Q: The target is an RNase A-like domain-containing protein from Luteimonas.

Target sequence: MSVSSVSAAGWSPAYDALRAQTEQPGPIGTDPPAPVDQVPGGGLEAHEQAGSHLIERHVGKSEQDLVERLQRENISASSSFRDLPSAEHFIAATIAENQGKIDAWVDGKGGNRLVLDGHFDASTGISVKRGESEATDVYSVKLVLERSDKLGIGYRIVTGYPTTP

Starting minibinder: QRVSEEEIIEAFEYSLDVFAEDEEAQKLLRELYSYFRRGKITEEQYERLARALQNFDFEELKELVKELRQ

The two are predicted to dock like this:
């Protein structure tokens, strides 16, 4: 009579969750890494619920929306990712590129907020600067994180937007 | 070590750029900059301001503005 197996100690919960997410039959012994198209912490909507204004301000806005925001608010630029999937992609990629810096910052000393940049070959979105009347395509991301326990990853997104370098 | 006035000015400019699209941040930073440029801050507030800007500590920046509005 065989004894039922006991869960092996030592597996990380994050690794198990990643394996559970993937249902692709793969070549021998491979699972994909965490997808770059999902912002950690439950996606941008989770960060919005935790106090971010990124989706509200910077996703799916037309050129006219951006111009009108500049007329309404005393800000120096107004920008938008094309849509939510695009924002998820570019912000997740910015985080992935900077993950070592984020990990060191979460566990270390330094300020309460971390500023990150991402640079891309494809347009990240559109931007209108104060004093200008037309949107232009931009190719970078500015991202601001804040230390937080709310999402279980050590940080939350304060804001993020497409911009120039 | 005392952060130079030039370094504080550069820190303000950087923060205004980072938060270019956040009206509350713009208002807060511009008001603090005005007090700083007019010399309306104490040496203790100067040191707090320098640290808060370098660390993006907006809770401290808000406290500084509250004190300076008195």
């Amino acid at each position: 009579m065989s004894v039922s197996s006991v869960s092996a100690a030592g597996w990380s919960p994050a690794y198990d969750a990643l394996r559970a997410q993937t249902e692709q039959p793969g070549p021998i012994g491979t699972d994909p890494p965490a997808p770059v198209d999902q912002v950690p912490g439950g996606g941008l909507e989770a960060h919005e619920q935790a106090g971010s204004h990124l989706i509200e301000r910077h996703v799916g806005k037309s050129e006219q929306d951006l111009v009108e925001r500049l007329q309404r608010e005393n800000i120096s630029a107004s920008s938008s990712f094309r849509d939510l999937p695009s924002a998820e992609h570019f912000i997740a990629a910015t985080i992935a590129e900077n993950q070592g810096k984020i990990d060191a910052w979460v566990d270390g000393k330094g300020g309460n907020r971390l500023v990150l940049d991402g640079h891309f070959d494809a347009s990240t979105g559109i931007s209108v600067k104060r004093g200008e009347s037309e949107a232009t395509d931009v190719y970078s991301v500015k991202l601001v994180l804040e230390r937080s326990d709310k999402l279980g990853i050590g940080y939350r997104i304060v804001t993020g937007y497409p911009t120039t370098p | 070590q005392r952060v130079s006035e030039e370094e504080i000015i550069e820190a303000f400019e950087y923060s205004l750029d980072v938060f270019a699209e956040d009206e509350e941040a713009q208002k807060l930073l511009r008001e603090l900059y005005s007090y700083f440029r007019r010399g309306k801050i104490t040496e203790e507030q100067y040191e707090r301001l320098a640290r808060a800007l370098q660390n993006f500590d907006f809770e401290e920046l808000k406290e500084l503005v509250k004190e300076l509005r008195q």

A: All the structures and outcomes here come from computer predictions of the interface, not from measurements.

Q: The first step is E23D. Binder E23, in helix 2, hydrogen-bonds to the backbone of target N74 and lies against target E73, which shares its negative charge. Good idea or bad idea for predicted binding?

A: Neither, really. Predicted binding holds steady, so the starting design remains the parent sequence. D23 keeps those contacts and also touches N74, while binder Q26 moves from target I75 to N74. Shortening the acid leaves the like charges close together, which may be why little changes.

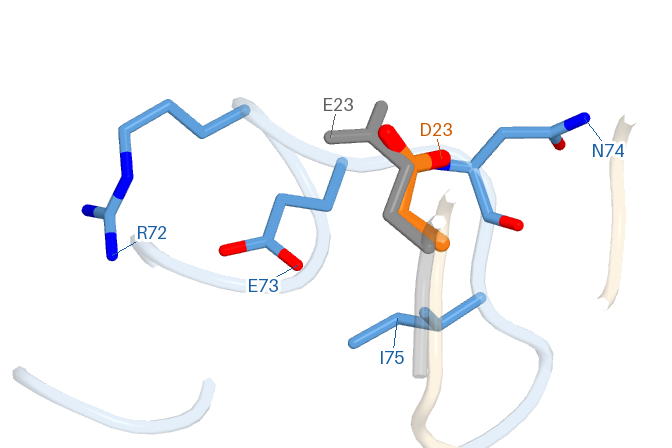
E23D near target R72, E73, N74 and I75, with the old side chain gray, the new one orange and target residues blue. The close-ups each come from a single predicted structure, whose polar contacts are dashed; the discussion ignores those that don't recur across predictions.

Q: Binder E21, in the loop after helix 1, hydrogen-bonds to target H58, S79 and R69 and nestles against A77, S78 and Y161. How does E21N compare with the parent sequence in predicted affinity?

A: It falls far short, and no reliable bound arrangement emerges. Asparagine is shorter and uncharged, so it probably cannot reproduce glutamate's polar network.

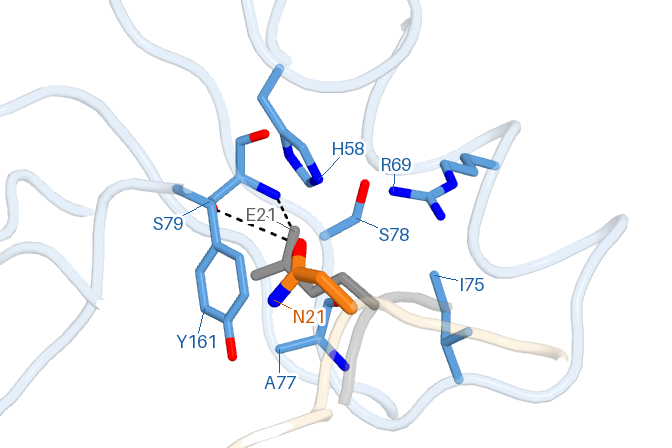
E21N with target H58, R69, I75, A77, S78, S79 and Y161.

Q: Binder L16, in helix 1, has no consistent contact with the target. Would L16N be preferred over the parent sequence in the predictions?

A: No, the parent sequence is predicted to bind better. N16 makes no lasting contact either, but the binder shifts and its Q26 leaves target I75. Leucine may support the binder's own fold, as asparagine suits helices poorly, but the contacts do not settle this.

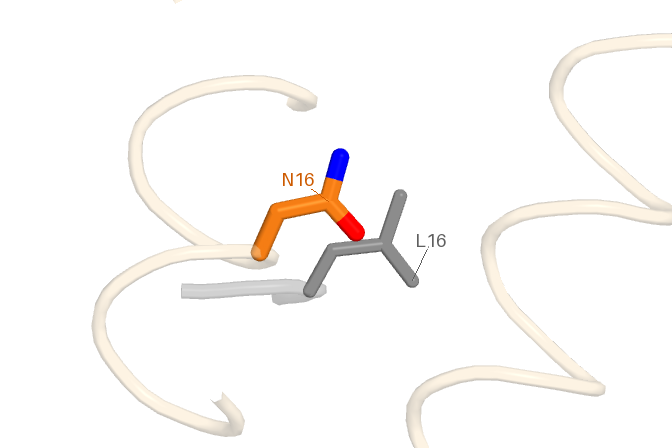
L16N, with no target residue near enough to draw.

Q: Next, E21V replaces the binder glutamate that reaches target H58 and S79. Is it a predicted gain, a loss, or neutral?

A: A large predicted loss, with no trustworthy placement on the target. Valine's short, nonpolar side chain cannot form hydrogen bonds, which this site seems to need.

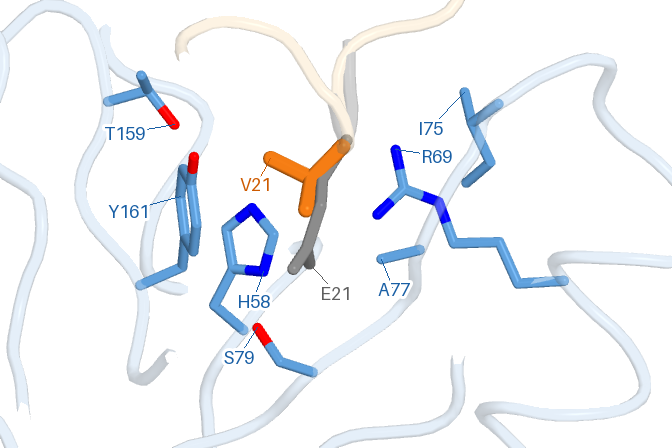
E21V laid onto the earlier design's pose, with target H58, R69, I75, A77, S79, T159 and Y161.

Q: Binder F56, in the loop after helix 3, rests against target R113 and V115. Does F56W give better predicted affinity than the parent sequence?

A: No, predicted affinity is poorer. W56 keeps V115 but loses R113. The binder also shifts, breaking the hydrogen bond from its D17 backbone to target Y161. The bigger ring probably does not fit the space that phenylalanine fills.

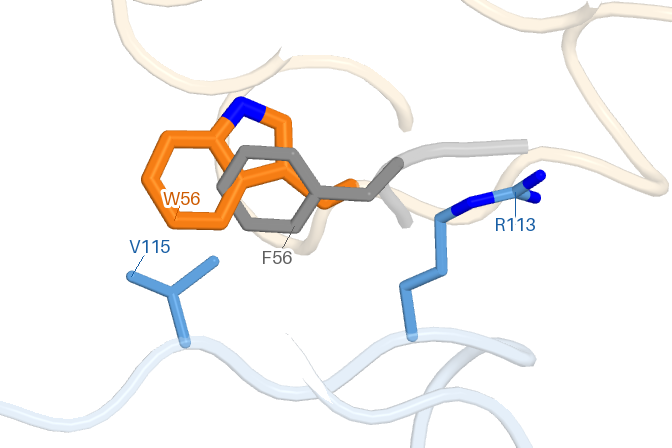
F56W beside target R113 and V115.

Q: Binder F19, in helix 1, touches target V144. Statement: F19Y would impair predicted recognition of the target. True?

A: Not true; recognition is predicted to improve, and this variant becomes the parent sequence. Y19 gives up the V144 contact and hydrogen-bonds to target R113, while binder Q26 loses touch with target I75. The added hydroxyl likely gives the ring a polar anchor worth more than the lost packing.

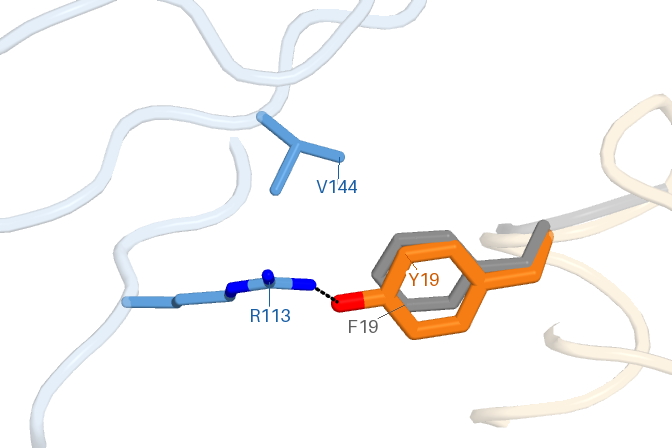
F19Y with target R113 and V144.

Q: Binder F58, in helix 4, lies against target R113. Is F58W a good or bad idea for predicted binding?

A: Good idea; predicted affinity rises, and the parent sequence now carries F19Y+F58W. W58 stays on R113, and its backbone hydrogen-bonds to target N112. The backbones of binder F56 and target R113 also pair up. The broad indole ring may seat better against arginine and draw the chains together, apparently outweighing a new approach of like charges, binder E59 and target E146.

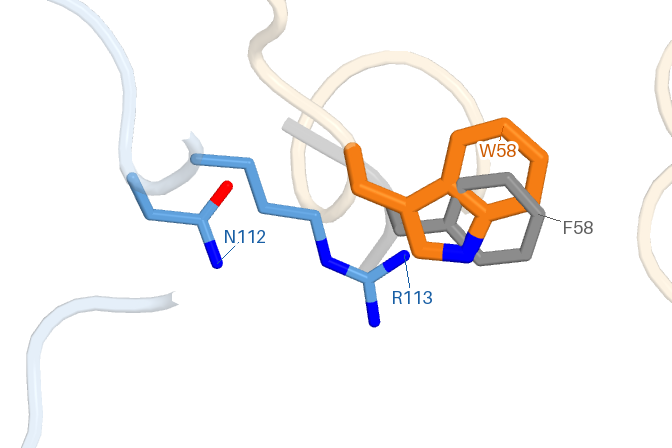
F58W beside target N112 and R113.

Q: With binder W58 resting on target R113 and bonded to N112, how does W58M compare with the parent sequence in predicted affinity?

A: It falls short. M58 still touches R113, but the bond to N112 and the backbone pairing of binder F56 with R113 disappear. Binder E59 moves away from target E146, which is evidently not enough to compensate. A flexible chain probably holds this segment less firmly than a flat ring.

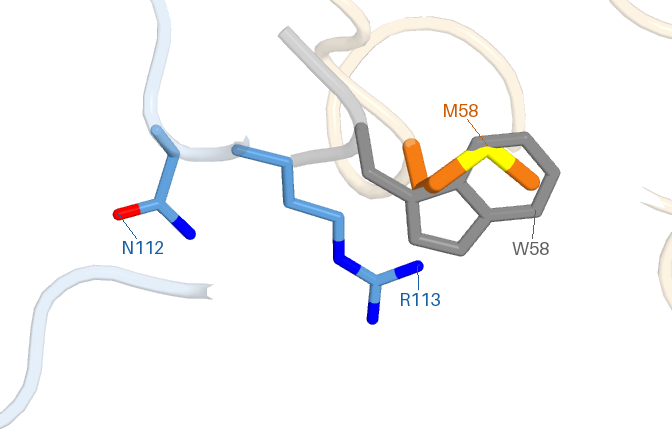
W58M beside target N112 and R113.

Q: W58N replaces that same binder tryptophan on target R113. Would the predictions prefer it over the parent sequence?

A: No, the parent sequence is predicted to bind far better. N58 only grazes R113, and the same backbone bonds vanish, as does the close approach of binder E59 to target E146. Asparagine seems too short to supply even the packing that methionine retains.

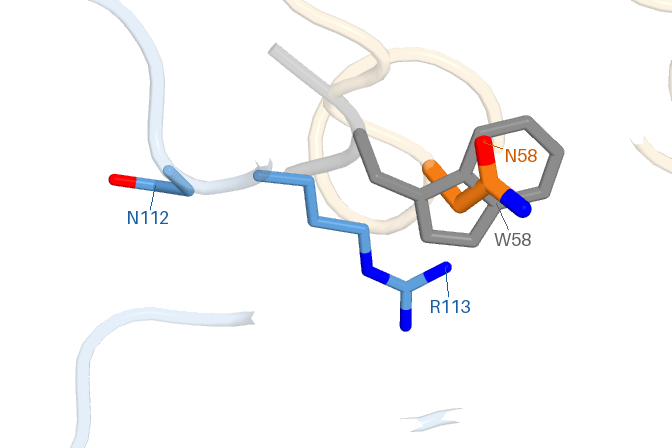
W58N beside target N112 and R113.

Q: Binder A20, in the loop after helix 1, uses its backbone to hydrogen-bond to both the backbone and side chain of target S76. Label A20Y as a predicted gain, loss or neutral.

A: Loss, and a large one in the prediction. Y20 keeps only the backbone pairing with S76. It lies against target A77 and Y161 and hydrogen-bonds to T163, while binder E59 meets target N112. These additions do not explain the drop; perhaps the bulky ring strains the loop that positions binder E21.

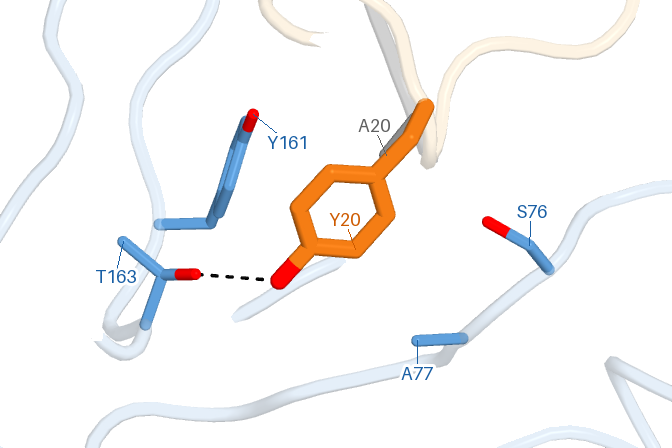
A20Y with target S76, A77, Y161 and T163.

Q: Binder E21 engages target H58 and S79, and its backbone bonds to R69. Does E21P give better predicted affinity than the parent sequence?

A: No, predicted affinity is far poorer, with no convincing bound structure. Like asparagine and valine, proline lacks the long acidic side chain that seems essential here, and it constrains the backbone too.

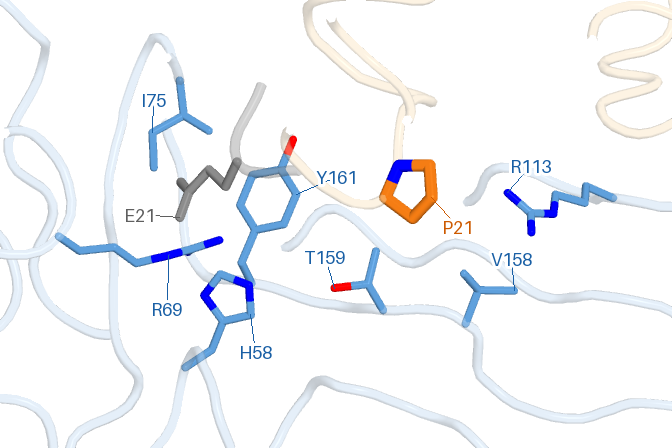
E21P laid onto the earlier design's pose, with target H58, R69, I75, R113, V158, T159 and Y161.

Q: Binder D22, in the same loop, forms a salt bridge with target R57. Statement: D22E would impair predicted recognition. True?

A: True, recognition is predicted to suffer badly. E22 keeps the salt bridge and adds packing and a hydrogen bond with target T159, but the binder's A20 backbone loses its bond to the side chain of target S76. The extra length may push the loop out of position, so keeping the charge is not enough.

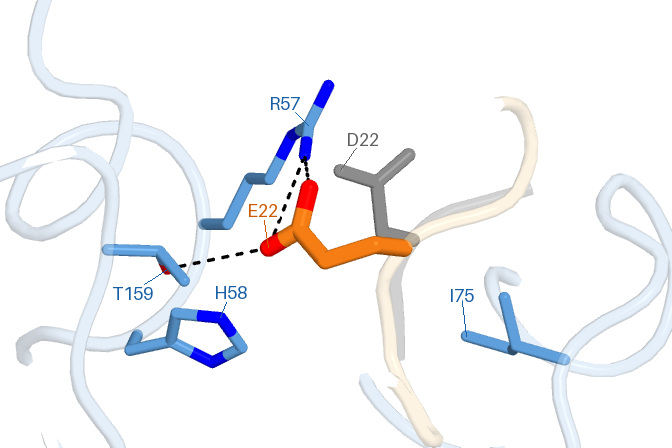
D22E with target R57, H58, I75 and T159.

Q: Binder V18, in helix 1, sits against target V115, and its backbone hydrogen-bonds to target Y161. Is V18Y a good or bad idea for predicted binding?

A: Bad idea; predicted binding drops sharply, and the binder finds no dependable placement. Tyrosine is probably too large for the space against the target's strands.

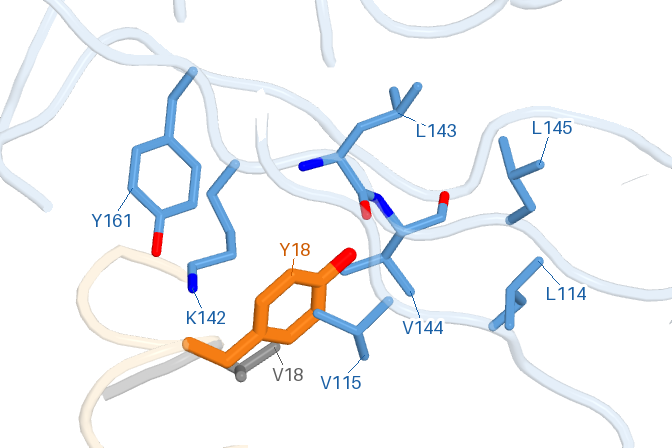
V18Y laid onto the earlier design's pose, with target L114, V115, K142, L143, V144, L145 and Y161.

Q: D22P replaces the binder aspartate paired with target R57. How does its predicted affinity compare with that of the parent sequence?

A: It falls far short, and the modelled complex is too uncertain for its contacts to be read. Proline cannot form the salt bridge and restricts the backbone. Together with D22E, this suggests that the position needs both aspartate's charge and its geometry.

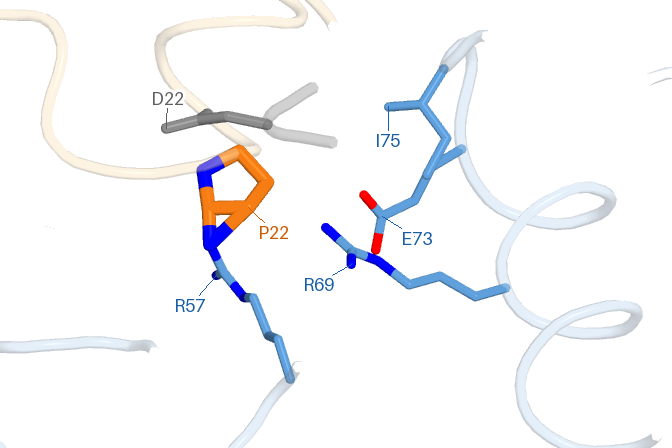
D22P with target R57, R69, E73 and I75.

Q: Back at binder W58, which contacts target R113 and N112, would the predictions prefer W58Q over the parent sequence?

A: No, the parent sequence is predicted to bind better. Q58 touches R113 but loses the N112 bond. Binder F56 and N55 lose their backbone pairing with target R113 and G111, though N55 now rests against G111, and binder E59 leaves target E146. Like methionine, glutamine seems long enough to reach the arginine but too narrow to stand in for the ring.

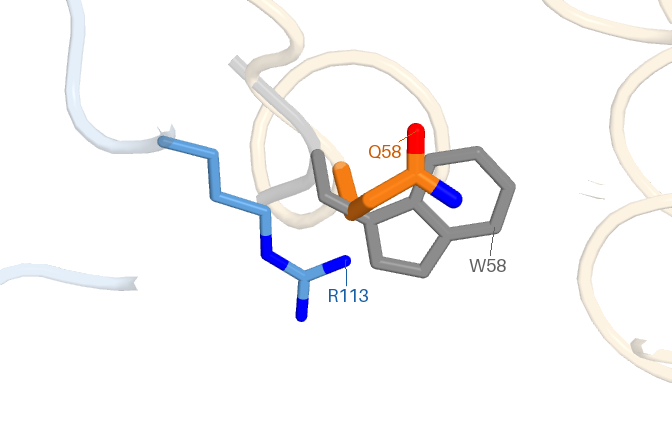
W58Q with target R113, the old binder laid onto the new pose.

Q: Binder D57, in the loop before helix 4, touches target G111. Is D57R a predicted gain, a loss, or neutral?

A: Neutral in the prediction, so the parent sequence stays as it is. The new arginine only brushes target G111 and N112, and binder F56 gains a backbone hydrogen bond with N112. Since reversing the charge matters so little, this side chain probably faces mostly solvent.

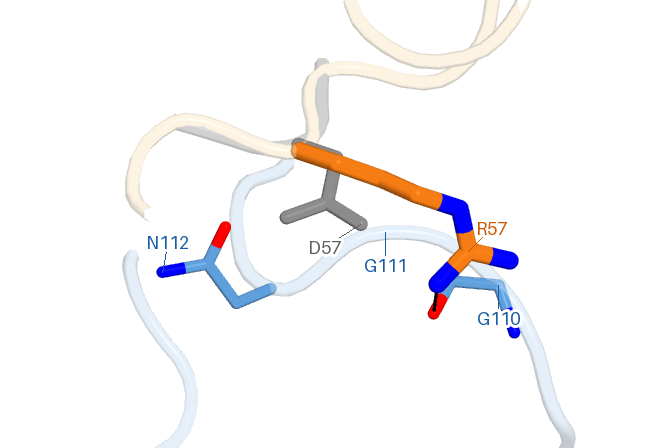
D57R near target G110, G111 and N112.

Q: Which design comes out best overall?

A: The one carrying F19Y+F58W. It is predicted to bind far better than the starting design, and its interface is modelled with confidence.

Final sequence: QRVSEEEIIEAFEYSLDVYAEDEEAQKLLRELYSYFRRGKITEEQYERLARALQNFDWEELKELVKELRQ

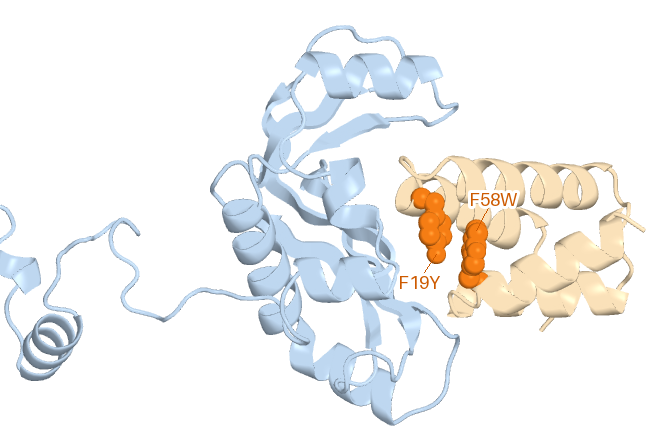
The whole final complex, with the target pale blue, the binder pale orange and the side chains that differ from the start as orange spheres.

Q: What does this target want from a binder?

A: The predictions favor a closely fitted loop at binder positions 20 to 22. That means a small residue at 20 with its backbone against target S76, glutamate at 21 reaching target H58 and S79, and aspartate at 22 paired with target R57. Just before the loop, they favor a compact nonpolar residue at binder 18 against target V115.

They also favor aromatic residues around target R113: tyrosine at binder 19 to hydrogen-bond to it, and phenylalanine at 56 and tryptophan at 58 to lie against it. Backbone hydrogen bonds to target G111, N112 and R113 complete that patch. Binder positions 23 and 57 look more tolerant, though each has only one replacement to judge by.

The predictions argue against extra bulk at binder 18, 20 or 56, against replacing E21 or D22, and against trading W58 for a nonaromatic side chain. L16 is also worth keeping, although it has no lasting target contact. New contacts alone are a poor guide, since A20Y and D22E both add some yet are predicted to bind far worse.